The target is a type II toxin-antitoxin system RelE/ParE family toxin from Stenotrophomonas.

Target sequence: MGKKNKASKKGADKVGTAKKSQPVREFAFHGSAQDDLSDLPENIRDRFSVALTAVQHGLEPTIAFRHLHVSKGKSAIELKINGRPAYRVVYTTKRPGKVDVVYAGKKTAQGTDTAMMETVEKRLSNL

Starting nanobody (VHH), numbered sequentially along the chain: QVQLQESGGGLVQAGGSLRLTCALSERDLSIVTLGWFRQPPGKEREFVASLVWFSSITHYTDSVKGRFTISRDNAENTLYLQMNSLKTEDTAVYYCAASNLLDPTRPEGFAYWGQGTQVTVSS

In silico complex, binder last:
Amino acid sequence: MGKKNKASKKGADKVGTAKKSQPVREFAFHGSAQDDLSDLPENIRDRFSVALTAVQHGLEPTIAFRHLHVSKGKSAIELKINGRPAYRVVYTTKRPGKVDVVYAGKKTAQGTDTAMMETVEKRLSNL
Amino acid sequence: QVQLQESGGGLVQAGGSLRLTCALSERDLSIVTLGWFRQPPGKEREFVASLVWFSSITHYTDSVKGRFTISRDNAENTLYLQMNSLKTEDTAVYYCAASNLLDPTRPEGFAYWGQGTQVTVSS
């Protein structure tokens, strides 16, 4: 029961879409998150910065991410740069007009998901 | 509230160099971008350079690329603009600015401003 996708084609598509002025989100870094991000290797900081810029403008991040479900129905987004080592940044956009960054760090070989999630839950509860 | 104070302006001959300094009165965790603007005589304030506090990403207006370098010192809470190969067209009041946005290039994207420092380049 597939639907065929119809290309409509008189070539009257919109080109040069009118861009409306939209408020961009402001960053708020919580706890040590900004300093922790600053301590990451240069190429890693730059990749996270590009992804966070997209988020600030209301777009999906430009690198791998997943949704985190935190206690009490809270949610956040985890940005992922995989490798050895791997790196994580966690943010939420639940507050209007904000990108709240609540975690940045390196994943260690000992599995830091528990420590990360404890930090994330604590900082989100303060929002 | 953070305050910004520029210093290092002055009179210099064309081809010369100056280094501007911007001292930030405190570390404000909501600030993510620092920048320099300038206002030439009789003109509106225009973008010169910016950097993202926690990364190596910088931006420069075309007329200063290769001549000006923006940098920062976290321990001193200080922003710099190294200006080399100065031209008379670089004559302006230079302003330090700070933003809560990662990529602003217009004055409206900057929330905090210094008082300015005069740079005069003579021929």
């Amino acid at each position: 029961m597939g639907k065929k996708n119809k290309a409509s084609k008189k070539g009257a598509d919109k080109v040069g879409t009118a861009k409306k002025s939209q408020p961009v989100r402001e960053f708020a870094f919580h706890g040590s998150a900004q300093d922790d991000l600053s301590d990451l290797p240069e190429n890693i900081r730059d990749r996270f910065s590009v992804a966070l810029t997209a988020v600030q403008h209301g777009l999906e991040p430009t690198i791998a991410f997943r949704h985190l479900h935190v206690s009490k129905g809270k949610s956040a987004i985890e940005l992922k740069i995989n490798g050895r080592p791997a790196y994580r940044v966690v943010y939420t956009t639940k507050r209007p007009g904000k990108v709240d960054v609540v975690y940045a760090g390196k994943k260690t070989a000992q599995g830091t998901d528990t420590a990360m999630m404890e930090t994330v839950e604590k900082r989100l509860s303060n929002l | 509230q953070v305050q910004l104070q520029e210093s290092g302006g002055g009179l210099v001959q064309a081809g010369g160099s100056l280094r501007l300094t911007c001292a930030l009165s405190e570390r404000d965790l909501s600030i993510v971008t620092l920048g320099w603007f300038r206002q030439p005589p009789g003109k509106e304030r225009e973008f010169v350079a910016s950097l993202v506090w926690f990364s190596s990403i910088t931006h420069y207006t075309d007329s200063v690329k290769g001549r000006f370098t923006i940098s920062r010192d976290n321990a001193e809470n200080t922003l710099y603009l190294q200006m080399n190969s100065l031209k008379t067209e670089d004559t302006a009041v230079y302003y330090c600015a700070a933003s809560n946005l990662l990529d602003p290039t217009r004055p409206e994207g900057f929330a905090y401003w210094g008082q300015g420092t005069q740079v005069t380049v003579s021929s």

Every structure and outcome described here is a computational prediction, and none has been measured.

The first candidate carries V32L in the binder's CDR1. The starting design has no reliable pose, so Val32 has no contacts that can be assigned. The edit is predicted to be damaging. The leucine variant cannot be placed with confidence either, which leaves the cost of the larger side chain unexplained.

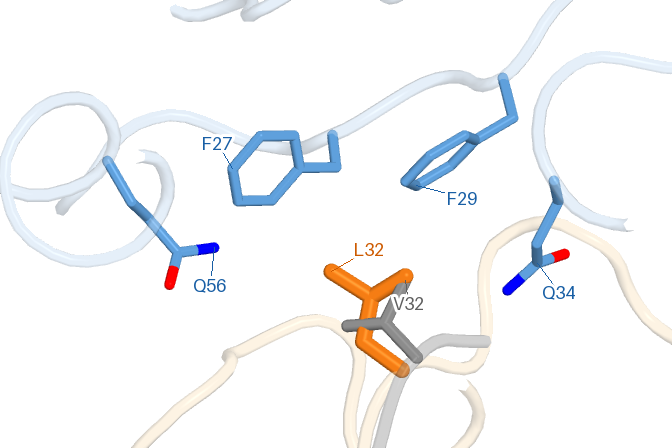
V32L near the target's Phe27, Phe29, Gln34 and Gln56, with the old side chain in gray, the new one in orange and target residues in blue. Each close-up shows one of several predicted models, with close polar atoms joined by dashes; a bond that most other predictions lack is treated as absent in the text.

R27A removes a long, positive side chain from CDR1, again with no dependable contacts to start from. It is predicted to be tolerated, scoring about level with the template. Ala27 makes no consistent contact with the target, and the starting design remains the template.

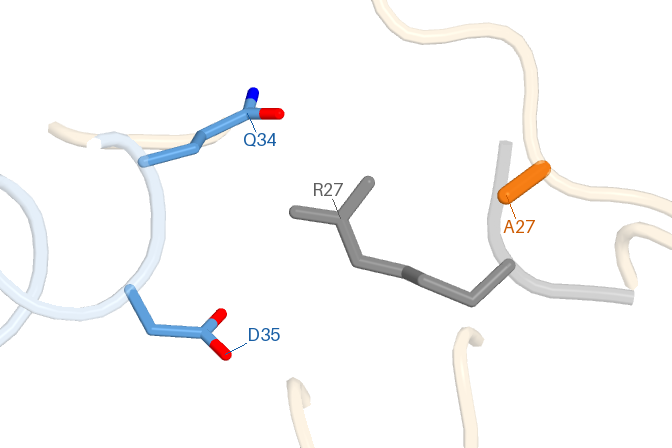
R27A with the target's Gln34 and Asp35.

In CDR3, N100R replaces an asparagine whose partners are likewise undefined. This candidate is superior by the score and becomes the template. Arg100 lies against the target's Glu26 and forms a salt bridge with it. The edit seems to give the loop a foothold on that target strand, though this does not establish that the charge is responsible.

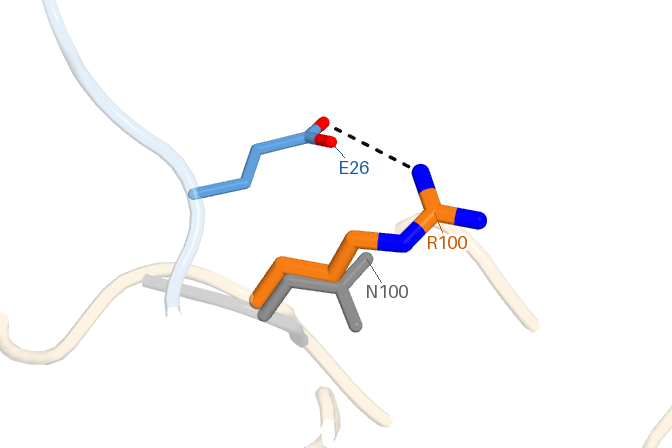
N100R with the target's Glu26.

Ser55 in CDR2 rests against Arg45 and Asp46 on a target helix, and S55G takes its side chain away. The edit is predicted to be severely damaging. The complex no longer has a reliable pose, perhaps because glycine both removes the packing and loosens the loop.

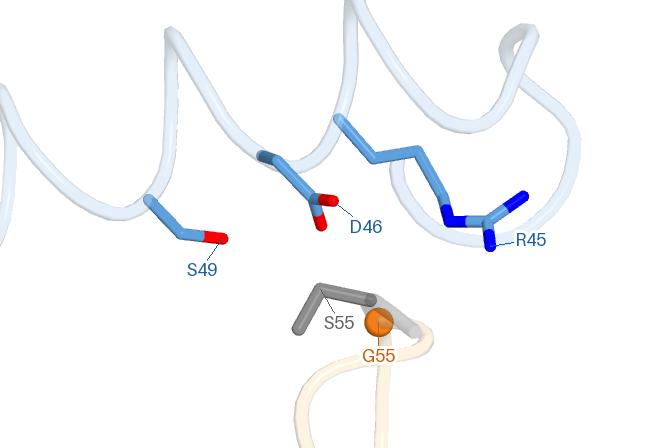
S55G with the target's Arg45, Asp46 and Ser49.

R106E reverses the charge of a CDR3 residue that has no lasting contact with the target. The candidate is far superior by the score and takes over as the template. Glu106 has no lasting contact either, so direct interactions do not explain the gain. A more negative binder may suit this lysine-rich target, or the edit may favor a useful shape of CDR3.

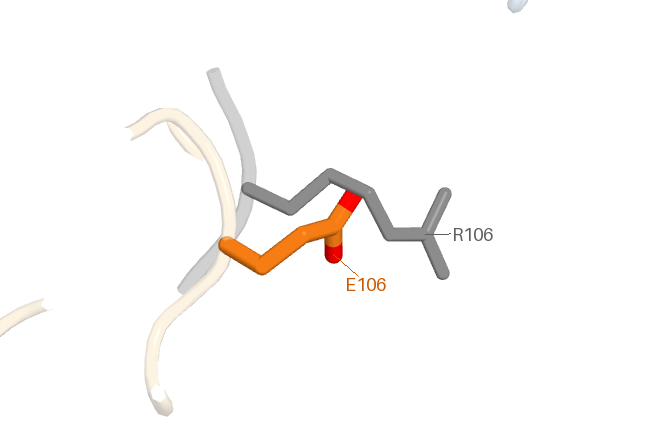
R106E, with no target residue close enough to be drawn.

R100T acts on a binder arginine that now packs against the target's Glu26, forms a salt bridge with it, and shares a backbone-to-backbone hydrogen bond with the target's Phe27. By the score, the result is far inferior. Thr100 still touches Glu26, but the salt bridge and the bond to Phe27 are gone, and a backbone hydrogen bond to the target's Gln56 appears. The binder's Leu29 loses its backbone pairing and packing with the target's Phe29, while the binder's Arg72 comes near the like-charged Arg45 of the target. Threonine branches close to the backbone and may disturb how the loops meet the strand.

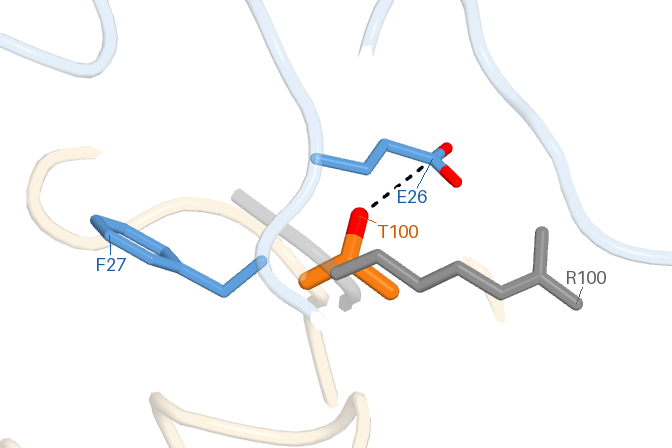
R100T with the target's Glu26 and Phe27.

Phe54 in CDR2 sits among the target's Phe29, Leu37, Ser38, Ser49 and Leu52, with a backbone hydrogen bond to Arg45. Exchanging it for aspartate, F54D, is predicted to be highly damaging. No trustworthy pose remains. A small charged group probably cannot fill this largely hydrophobic pocket, and burying it would mean stripping away its water.

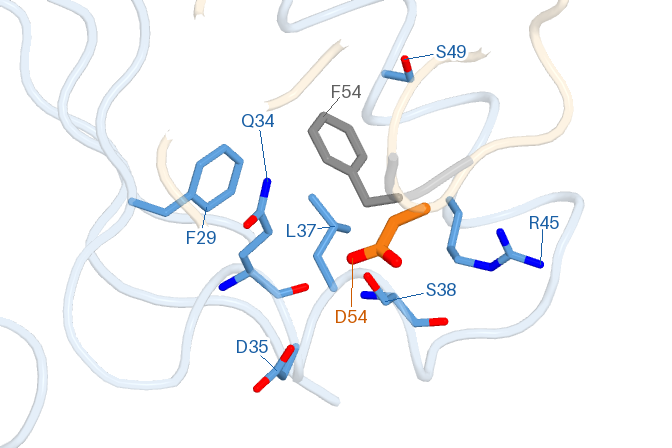
F54D, with the variant laid onto the earlier design's pose, among the target's Phe29, Gln34, Asp35, Leu37, Ser38, Arg45 and Ser49.

The next candidate has I31P in CDR1, where Ile31 makes a backbone hydrogen bond to the target's Gln34. It is markedly inferior by the score. Pro31 keeps that bond, but the binder's Arg27 loses its salt bridge to the target's Asp35, and the binder's Leu29 loses its backbone pairing and packing with the target's Phe29. Proline's ring restricts the backbone and likely pulls these neighbors out of position.

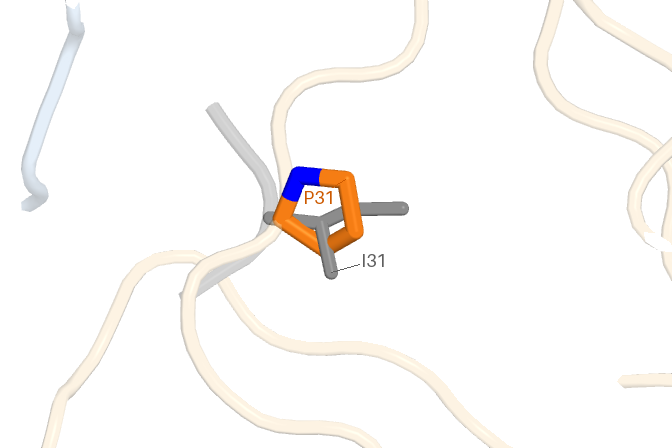
I31P, with no target residue close enough to be drawn.

R100A trims Arg100 to a methyl group at the spot where it packs and forms a salt bridge with the target's Glu26 and pairs with the backbone of the target's Phe27. The edit is predicted to be advantageous, and this candidate is the new template. Ala100 keeps both the packing and the backbone bond, so the salt bridge is dispensable in this setting. Arginine and alanine preserve the pairing with Phe27 where threonine does not, which suggests that backbone fit matters more here than charge.

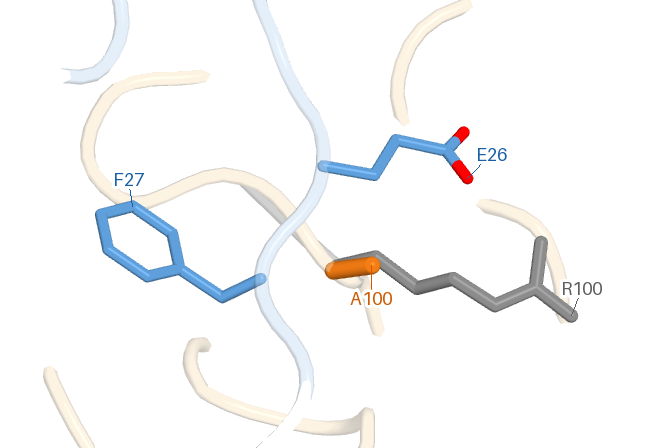
R100A with the target's Glu26 and Phe27.

Ser56 in CDR2 hydrogen-bonds to the target's Glu42 and Asp46, packs against Glu42, and also bonds to Asp46 through the backbone. S56G gives a candidate that is far inferior by the score. Gly56 only grazes the target's Arg45. The binder's Ser55 comes away from Asp46, and its Phe54 trades contact with the target's Leu52 for Gln34. The serine hydroxyl probably holds CDR2 against the acidic residues, and without it the loop shifts.

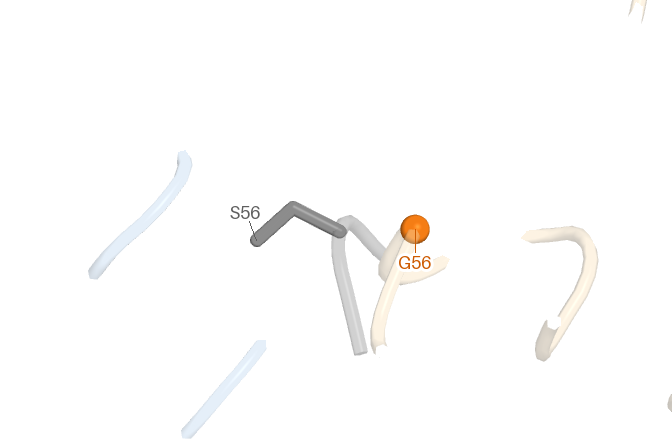
S56G, with the old binder laid onto the new pose and no target residue close enough to be drawn.

D103N neutralizes a CDR3 aspartate that packs against the target's Thr53 and His57 and hydrogen-bonds to Gln56 and His57. The prediction is that this is damaging. Asn103 just brushes Thr53 and loses the hydrogen bonds, and new contacts from the binder's Leu29 and Phe54 to the target's Gln34 do not compensate. The two side chains are similar in size, so the carboxylate's charge or its ability to accept hydrogen bonds is likely what counts.

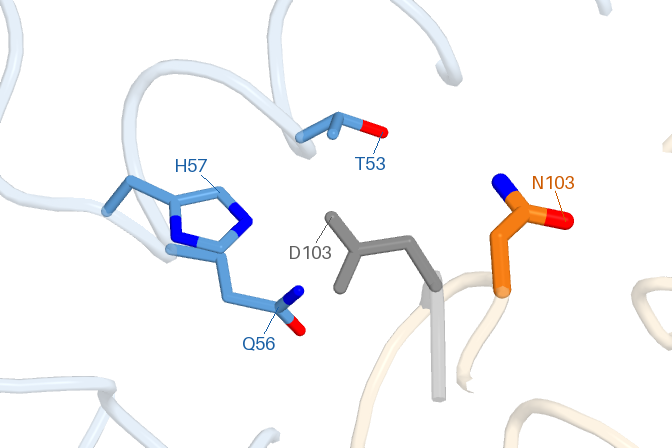
D103N with the target's Thr53, Gln56 and His57.

G109E adds an acidic side chain in CDR3, where Gly109 has no regular partner on the target. The edit is predicted to be tolerated, with essentially no change, and the template stays as it is. Glu109 also finds no partner. Extra negative charge does not appear to help at every position.

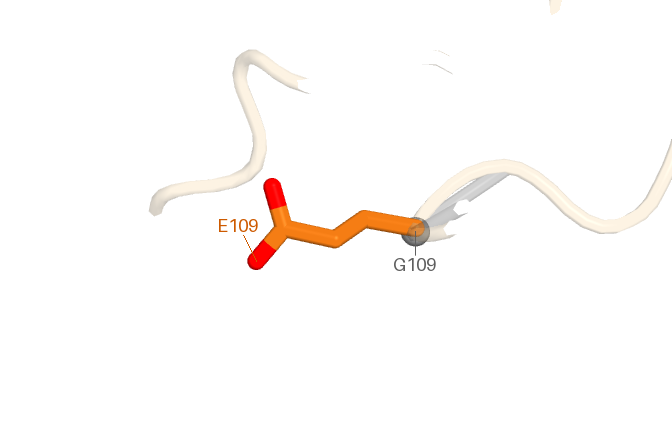
G109E, with no target residue close enough to be drawn.

Leu101 in CDR3 lies against the target's Val24, Glu26 and Gln56. With L101R, the predicted effect is strongly damaging. Arg101 retains only the contact with Val24 and forms no salt bridge to Glu26, and the binder's Leu29 again loses its hold on the target's Phe29. The site seems to need compact nonpolar packing, which a long charged side chain supplies poorly.

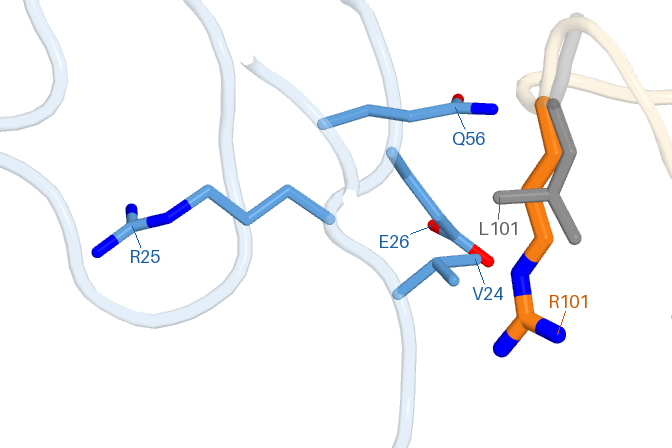
L101R with the target's Val24, Arg25, Glu26 and Gln56.

Next door, L102I changes the branching of a leucine that packs against the target's Phe27, Leu52 and Thr53 and makes a backbone hydrogen bond to Gln56. This candidate is inferior by the score. Ile102 keeps all of those contacts, but the binder's Asp103 loses its packing on Thr53 and its hydrogen bond to His57. In CDR2, Ser55 leaves the target's Arg45 and Phe54 picks up Gln34. Branching nearer the backbone may tilt the binder enough to unsettle these other contacts.

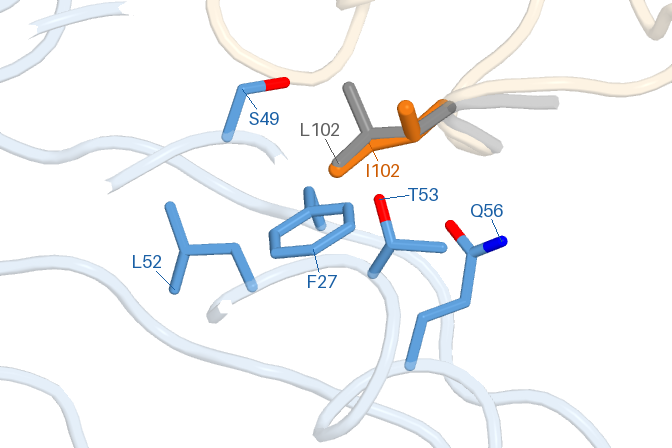
L102I, with the old binder laid onto the new pose, beside the target's Phe27, Ser49, Leu52, Thr53 and Gln56.

P104A replaces a CDR3 proline that makes no persistent contact with the target. It is predicted to be advantageous and is carried forward. Ala104 makes none either, so the contacts offer no explanation. Removing the ring may let the adjacent residues 100 to 103 settle more easily.

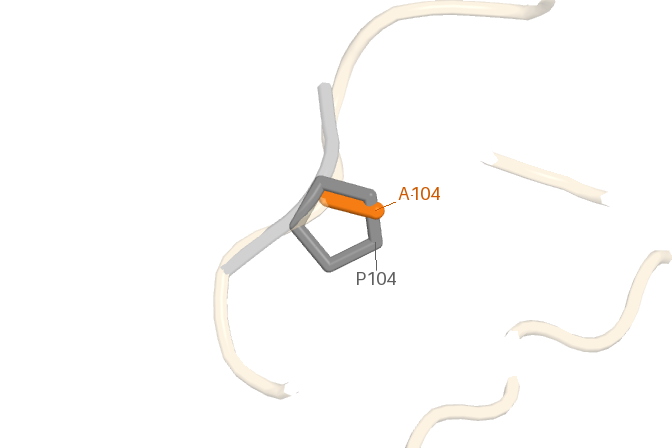
P104A, with no target residue close enough to be drawn.

That candidate is the best overall. It differs from the start by N100A+P104A+R106E, is far superior to it by the score, and has a confidently predicted interface.

Final sequence: QVQLQESGGGLVQAGGSLRLTCALSERDLSIVTLGWFRQPPGKEREFVASLVWFSSITHYTDSVKGRFTISRDNAENTLYLQMNSLKTEDTAVYYCAASALLDATEPEGFAYWGQGTQVTVSS

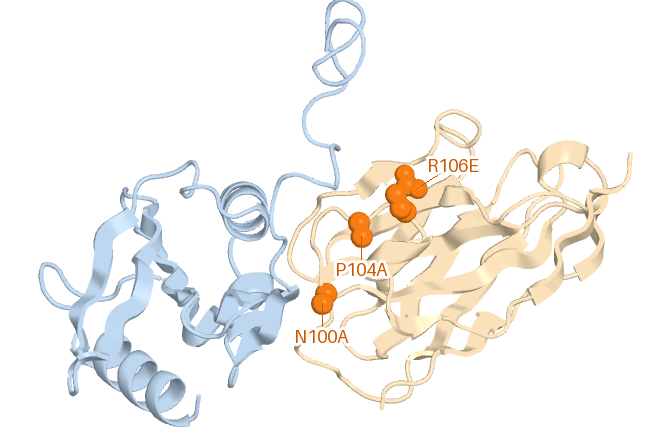
The whole final complex, with the target in pale blue, the binder in pale orange and the side chains that differ from the start as orange spheres.

The predictions favor a binder that pairs with the backbone of the target's Glu26 to Phe29 strand and covers the helices beside it. In CDR1, Leu29 pairs with the target's Phe29, and Val32 packs against the target's Phe27 and Phe29. The binder's Arg27 reaches Gln34 and Asp35, although its removal was tested only before a reliable pose emerged. CDR2 is best served by the aromatic Phe54 in the pocket lined by the target's Phe29, Leu37 and Leu52, followed by serines at 55 and 56 against Glu42, Arg45 and Asp46. In CDR3, the favored pattern is a small alanine at 100 that pairs with the target's Phe27, leucines at 101 and 102 for packing, and aspartate at 103 for the target's Gln56 and His57. Alanine at 104 and glutamate at 106 are also favored, apparently indirectly.

The predictions argue against charge at binder positions 54 and 101, glycine at 55 or 56, proline at 31 and threonine at 100. Even the conservative swaps V32L, L102I and D103N fare worse, which suggests that this surface calls for a close match in shape and chemistry.